Substitutions in a minibinder against a Pedobacter TlpA protein

A phenylalanine stood out on the target, a TlpA disulfide reductase family protein from Pedobacter. In the starting model, side chains from a helix, a loop and a strand of a 64-residue minibinder all gathered around this one residue. The structures and effects that follow were computed, and none was measured in the laboratory.

The target sequence was: MKKTTKLFLMAMLCLFLRQNIAAQQPTIQAFKVGDKLPESFWNQEYTIVQNGKTATQNLRNFKDKLLIFDFWATWCGSCIENFSFSDSLQRVHGDKLAIILVNCKNVSDKPERIANVMQEYGKNLRSITGDTILTKLFPHRVIPHYVWIESGQFRSATGSEFLTAEAILTLLKRRSEIEKITSKSVKN

The starting binder was: MRSIEEVYREVVREARRVAARRGARPLMLSQLDPERGIYLVELNDGTSVRFWLEGDRLRYRVEN

Predicted starting complex, target first:
């Protein structure tokens, strides 16, 4: 075998091994209800669309809120029907509640379609787009799907039947009462 | 062999029935161990309903 042929075969082997290593991503472990989400979760950056604008940001600003991930697709009529109600909840509870829509890459939505649906039905809402991370951290088979994060802890995963004004108000009132008690304790 | 989704839907249905008998509504659900069928549903009257699987059969207990 000529030296150039050996070098080519070695180069192709190295390229093949690099592709296999690069294609083999670290296994993402799903969270379980009760888990405190680690700092790496809060530092992770996402592509977020809001008011027709796209930005890259992490989720640190939502760590101290009642945080709800709302998994959706443009072909999911029942998901989109909830947008008006979600917008209402966000406006009423704005400083204490964050509803973040999540459009996963695996629902095969085109970016233009996502933008059009958001502009028409959810112009004041924000959505993570092209997500490959939250779907694996919070596995689900059916949408709409809601993941509830309270004070940095994974509380629950539900369908839309639990996304109600009563549930939100109750959770926020309980948190307010706990904060009052904790604040009094520290002052003593 | 019941799927996690089938068990979830049955838990919601049973929680609605338990709540209705009490004049209440389901308020929130916690999926404590969905693979083992362990759920806790809080009703808006303050009652909790614990669910678990025994084989393929969903069982529950009202907790005060």
């Amino acid at each position: 075998m000529k030296k150039t042929t050996k070098l080519f075969l070695m180069a192709m082997l190295c390229l093949f091994l690099r592709q296999n290593i690069a294609a083999q991503q670290p296994t993402i472990q799903a969270f379980k209800v009760g888990d405190k989400l680690p700092e790496s979760f809060w530092n992770q950056e996402y592509t977020i669309v809001q008011n027709g604008k796209t930005a890259t940001q992490n989720l640190r600003n939502f760590k101290d809120k009642l945080l709800i991930f709302d998994f959706w697709a443009t072909w999911c009529g029942s998901c989109i029907e909830n947008f008006s109600f979600s917008d209402s909840l966000q406006r009423v509870h704005g400083d204490k509640l964050a509803i973040i829509l999540v459009n996963c890459k695996n629902v095969s939505d085109k970016p233009e379609r996502i933008a059009n649906v958001m502009q028409e039905y959810g112009k004041n809402l924000r959505s993570i787009t092209g997500d490959t991370i939250l779907t694996k951290l919070f596995p689900h088979r059916v949408i709409p799907h809601y993941v509830w994060i309270e004070s940095g802890q994974f509380r629950s995963a539900t369908g839309s039947e639990f996304l109600t004004a009563e549930a939100i108000l109750t959770l926020l009132k309980r948190r307010s009462e706990i904060e009052k008690i904790t604040s009094k304790s520290v002052k003593n | 062999m019941r799927s996690i989704e089938e068990v979830y839907r049955e838990v919601v249905r049973e929680a609605r029935r338990v709540a209705a008998r009490r004049g209440a509504r389901p308020l929130m659900l916690s999926q404590l161990d969905p693979e083992r069928g362990i759920y806790l549903v809080e009703l808006n009257d303050g009652t909790s309903v614990r669910f678990w699987l025994e084989g393929d059969r969903l069982r529950y207990r009202v907790e005060n």

That phenylalanine, Phe162, met binder Val12, Pro26, Met28 and Leu29. Nearby, the binder's first strand made a backbone hydrogen bond to target Ser156, while binder Arg25 and Asn44 engaged target Glu166. Each variant was built on and compared with the best design so far, called the reference.

Changing binder Glu5 to Val and Glu42 to His was predicted to be tolerated, and the reference stayed as it was. In the first helix, valine lay against target Val142 as the glutamate had. In the second strand, histidine gave up a salt bridge to target Arg174 and found no lasting partner, which suggested that the bridge was dispensable.

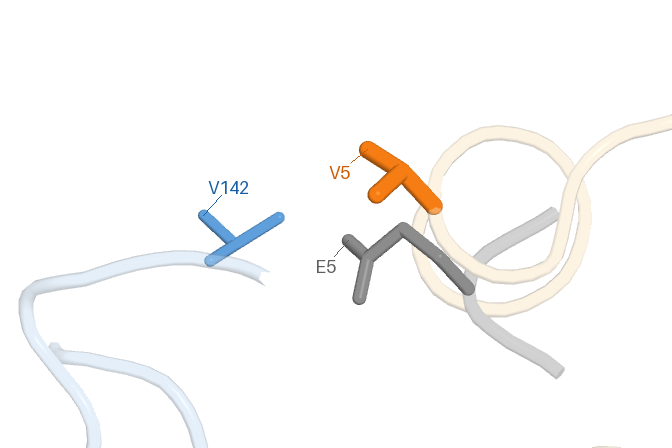
Binder Glu5 to Val beside target Val142, with the old side chain gray, the new one orange and target residues blue. Here and below, any dashes link polar atoms that lie close in one sampled model; the text counts only contacts that most of the models share.

Leu27 to Ile, in the binder's first strand, scored above the start and became the reference. Leucine had touched target Glu166, Ala167 and Thr170. Isoleucine kept Glu166 and Thr170, and binder Glu5 gained a salt bridge to target Arg141. Side chains branched near the backbone suit strands, but the local contacts did not explain the gain.

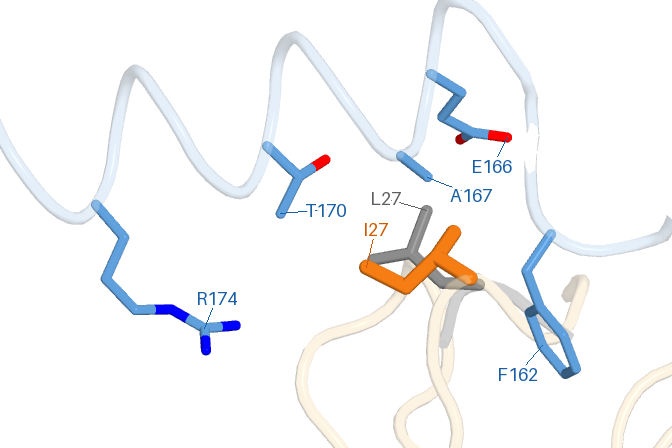
Binder Leu27 to Ile, with target Glu166, Ala167 and Thr170.

At the same position, Ile27 to Glu was predicted to be severely damaging. The glutamate lost target Thr170 and remained against Glu166, probably an unfavorable meeting of negative charges. Binder Asn44 also lost its hydrogen bond to Glu166, and binder Tyr8 its packing against target Glu161.

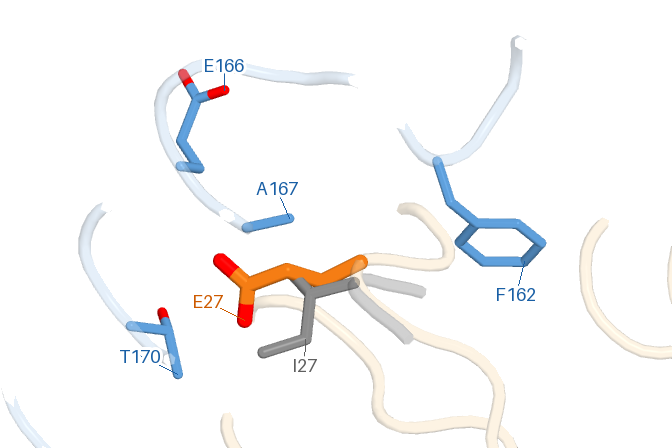
Binder Ile27 to Glu, with target Glu166 and Thr170.

Arg25 to Tyr, in a binder loop, underperformed in silico. Tyrosine leaned on target Glu166 and hydrogen-bonded to it, but the salt bridge was gone, as was the bond from binder Asn44. A neutral hydroxyl seemed a poor replacement for a positive charge beside this acid.

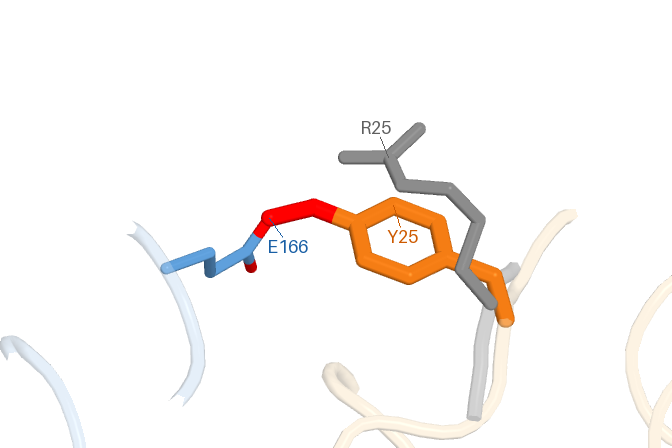
Binder Arg25 to Tyr beside target Glu166.

Leu29 to Ile, in the binder's first strand, outperformed the reference in silico and was carried forward. Both residues made the backbone hydrogen bond to target Ser156 and rested on Phe162, while binder Tyr8 lost contact with target Thr158. Nothing in these contacts accounted for the improvement.

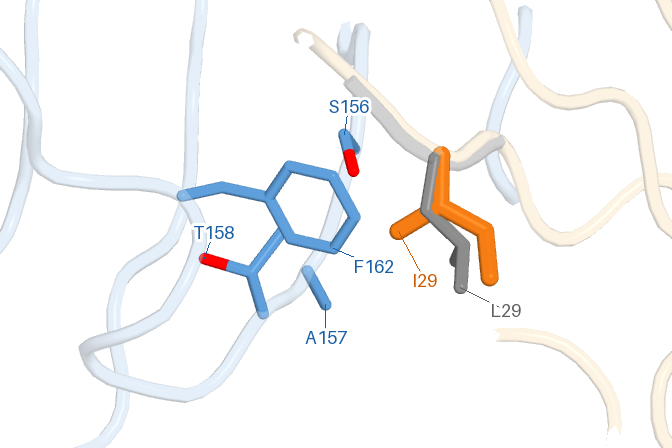
Binder Leu29 to Ile, with target Ser156, Thr158 and Phe162.

Further along that strand, Ser30 to Arg with Gln31 to Pro was predicted to be advantageous, and both entered the reference. Serine had only grazed target Val33 and Arg155. Arginine formed a salt bridge with target Glu150, lay along Arg155 and hydrogen-bonded to its backbone, despite the nearby positive charges of Arg155 and Arg174. Proline traded glutamine's contact with target Val33 and its bond to the Ala157 backbone for packing against Ser156 and Ala157. The arginine's new partners offered a plausible explanation, but neither substitution was made alone.

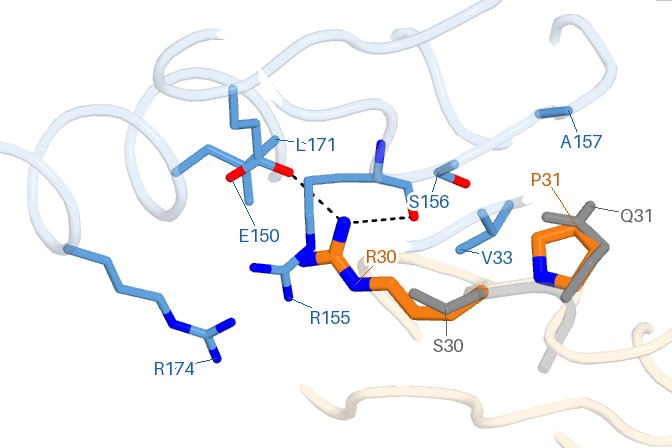
Binder Ser30 to Arg and Gln31 to Pro, with target Glu150, Arg155, Ser156 and Ala157.

The variant carrying Arg25 to Leu and Pro26 to Tyr scored far below the reference. These binder loop residues had held target Glu166 by a salt bridge and Phe162 by packing, respectively. The variant could not be placed reliably on the target, so its contacts were unknown and the two effects could not be separated.

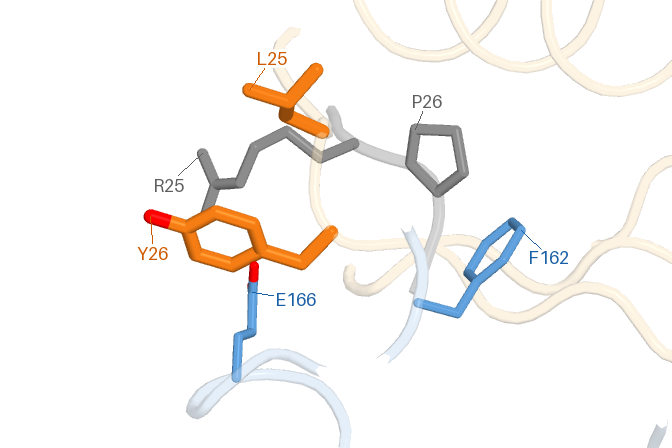
Binder Arg25 to Leu and Pro26 to Tyr, laid onto the earlier design's pose beside target Phe162 and Glu166.

Met28 to Ile with Ile29 to Leu scored about level with the reference and was not retained. Binder Ile28 touched target Trp148 and Ser156 as methionine had, while Leu29 kept target Ser156 and Phe162 but lost Thr158. Since leucine had earlier trailed isoleucine here, either Ile28 compensated or the preference depended on the surrounding sequence.

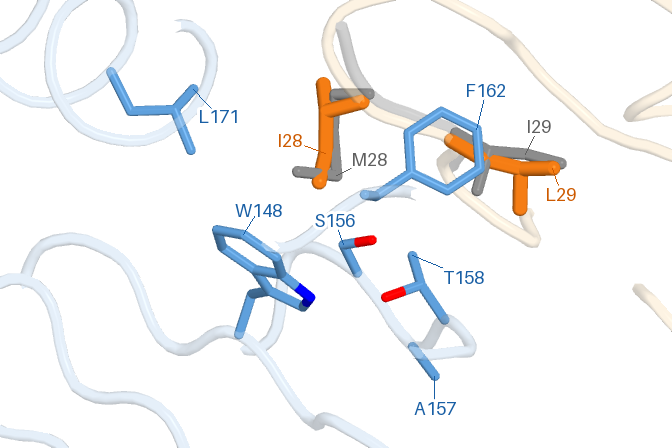
Binder Met28 to Ile and Ile29 to Leu, with target Trp148, Ser156, Thr158 and Phe162.

Pro31 to Ile together with Asn44 to Trp was expected to hurt greatly. Binder Ile31 kept target Ala157 but lost Ser156, and the bulky tryptophan, in a binder loop, merely brushed target Glu166 where asparagine had made a hydrogen bond. Binder Pro26 and Ile27 also lost Phe162 and Glu166, respectively, suggesting a wider disturbance that either substitution could have caused.

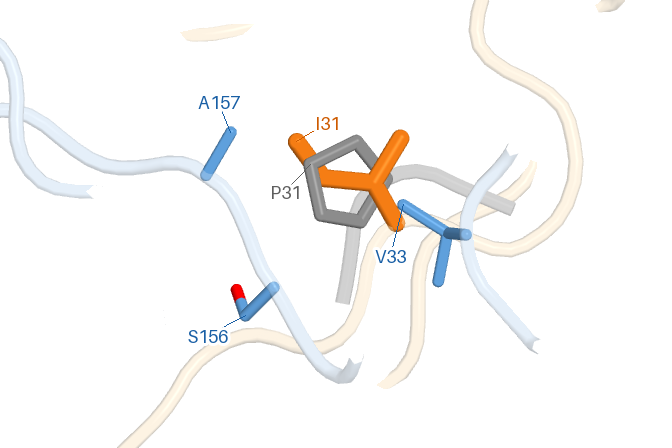
Binder Pro31 to Ile, with target Val33, Ser156 and Ala157.

With Tyr8 to Leu and Pro31 to Phe, the binder underperformed by a wide margin in silico. From the first helix, tyrosine had packed against target Thr158 and Glu161 and hydrogen-bonded to Glu161 and the Gly159 backbone. Leucine, shorter and without a hydroxyl, made no stable contact. Binder Phe31 met target Val33 instead of Ser156 and Ala157. Losing the tyrosine's network was a likely cost, although this variant did not isolate it.

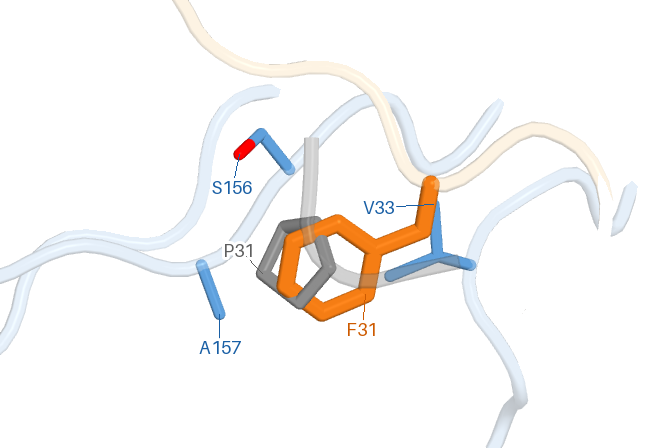
Binder Pro31 to Phe, with target Val33, Ser156 and Ala157.

Binder Ile27 to Val was predicted to be tolerated, without displacing the reference. The smaller side chain kept target Glu166 and lost Thr170, so reaching the threonine appeared unnecessary.

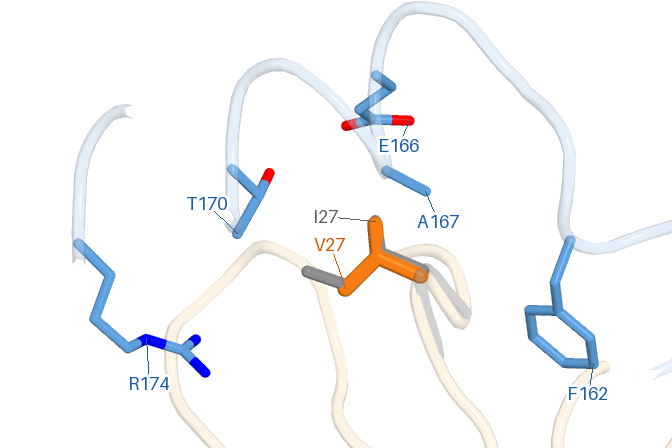
Binder Ile27 to Val, with target Glu166 and Thr170.

Glu42 to Asn, in the binder's second strand, was expected neither to help nor to hurt. A hydrogen bond to target Arg155 replaced the salt bridge to Arg174, again suggesting that this position did not need a charge.

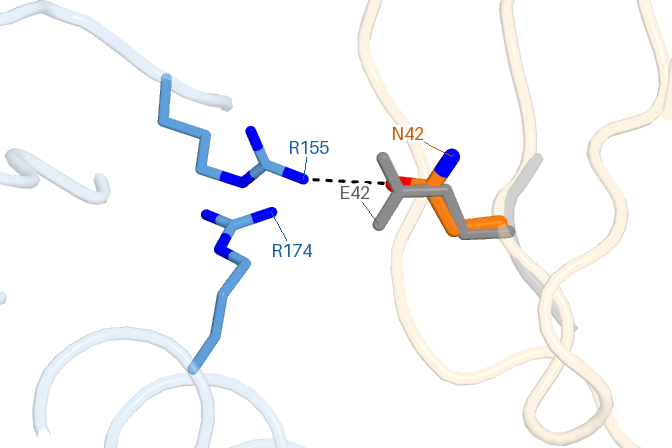
Binder Glu42 to Asn, with target Arg155 and Arg174.

Glu5 to Thr scored on a par with the reference. The binder's glutamate had rested against target Arg141, whereas threonine scarcely reached Val142. This part of the helix apparently contributed little.

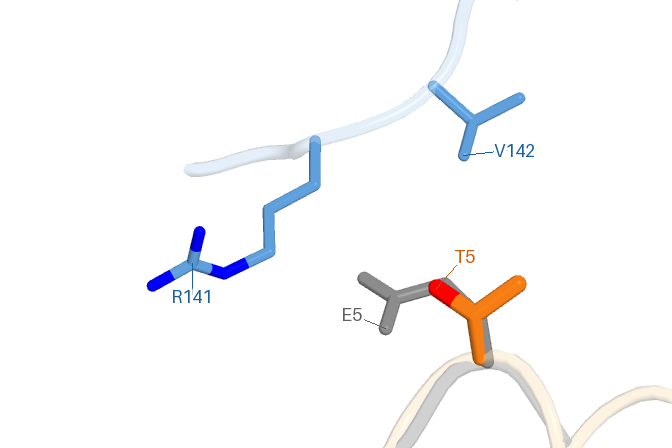
Binder Glu5 to Thr, with target Arg141 and Val142.

Combining Glu5 to Arg with Ile27 to Tyr also made little difference in silico. Binder Arg5 lay against target Val142 instead of Arg141, and the tyrosine left target Glu166 to spread over Ala167, Thr170 and Leu171. Binder Glu42 lost its bridge to target Arg174. There seemed to be room for a ring along this target helix, though the pair brought no net benefit.

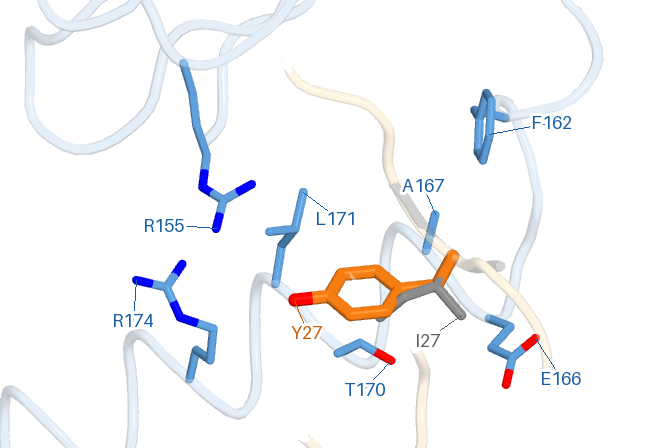
Binder Ile27 to Tyr, with target Glu166, Ala167, Thr170 and Leu171.

Shrinking binder Ile27 to Ser was predicted to be tolerated. Serine gave up the packing against target Glu166 and Thr170 and only skimmed Phe162 and Ala167. The earlier penalty for glutamate therefore looked more like a matter of charge than of lost packing, although the reference had since changed.

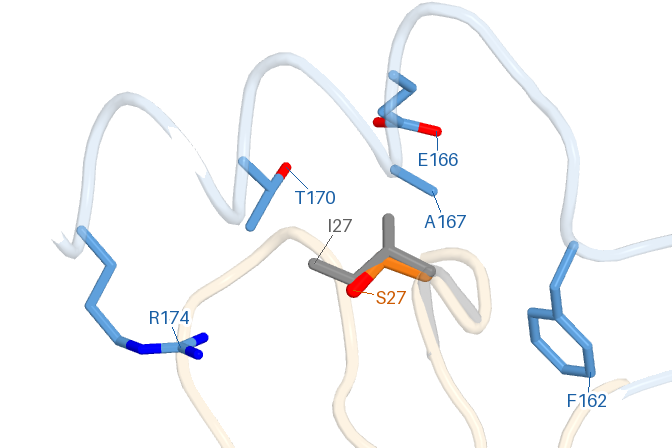
Binder Ile27 to Ser, with target Phe162, Glu166, Ala167 and Thr170.

Pro26 to Arg, in the binder loop, was predicted to be highly damaging. Proline had sat against target Phe162, and with arginine no trustworthy arrangement of the complex emerged. Proline rings pack well on aromatic rings and restrict the backbone. Losing either property would fit both this result and the earlier variant containing Tyr26.

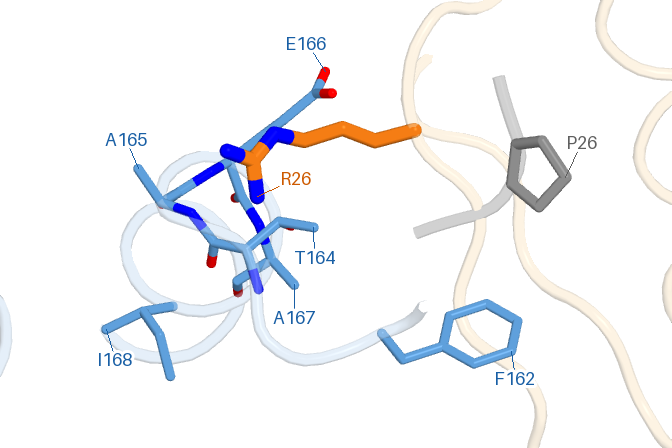
Binder Pro26 to Arg, laid onto the earlier design's pose near target Phe162 and Glu166.

Binder Pro31 to Asp scored about the same as the reference. Aspartate gave up packing against target Ser156 but touched Val33 and Ala157 and hydrogen-bonded to the Ala157 backbone, much as the original glutamine had. Proline thus appeared replaceable here.

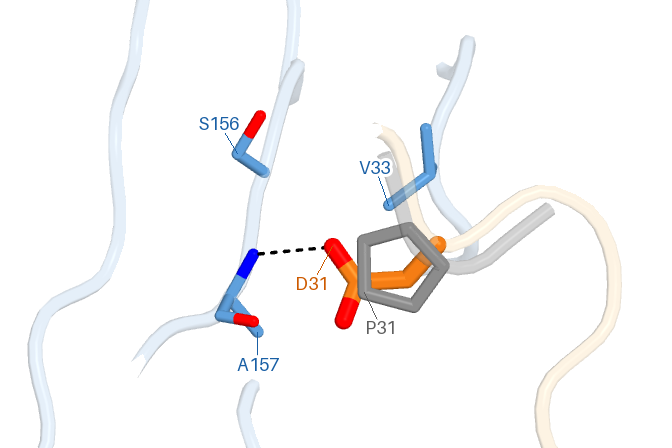
Binder Pro31 to Asp, with target Val33, Ser156 and Ala157.

The best design overall carried Leu27 to Ile, Leu29 to Ile, Ser30 to Arg and Gln31 to Pro. It scored far above the start, and its interface was predicted with confidence.

Its sequence was: MRSIEEVYREVVREARRVAARRGARPIMIRPLDPERGIYLVELNDGTSVRFWLEGDRLRYRVEN

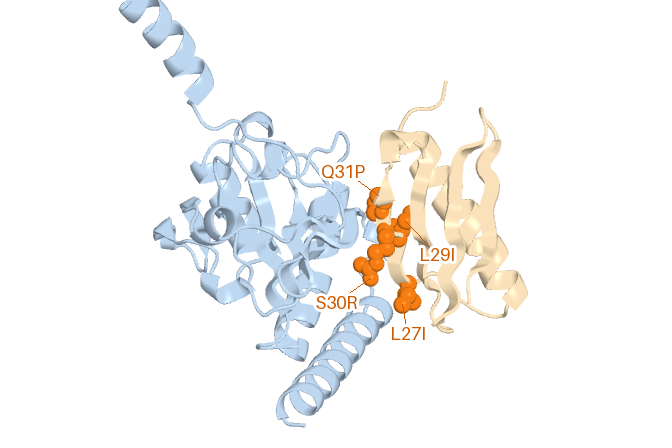
The final complex, with the target pale blue, the binder pale orange and the side chains that differ from the start as orange spheres.

For this target, the predictions favored a binder that surrounded Phe162 with proline at position 26 and an aliphatic residue at 29, preferably isoleucine, whose backbone bonded to target Ser156. They favored arginine at binder position 25 to pair with target Glu166. With support only from paired substitutions, they also favored binder Arg30 reaching target Glu150, binder Tyr8 bonding to target Gly159 and Glu161, and binder Asn44 bonding to target Glu166.

Elsewhere on the binder, methionine or isoleucine at 28 covered target Trp148, proline or aspartate served at 31, and positions 5 and 42 were permissive. Position 27 accepted uncharged side chains of several sizes, with isoleucine ahead of leucine. The predictions argued against an acid at 27 and against replacing Pro26 or Arg25. Less certainly, they disfavored losing Tyr8 or placing large hydrophobic side chains at 31 or 44.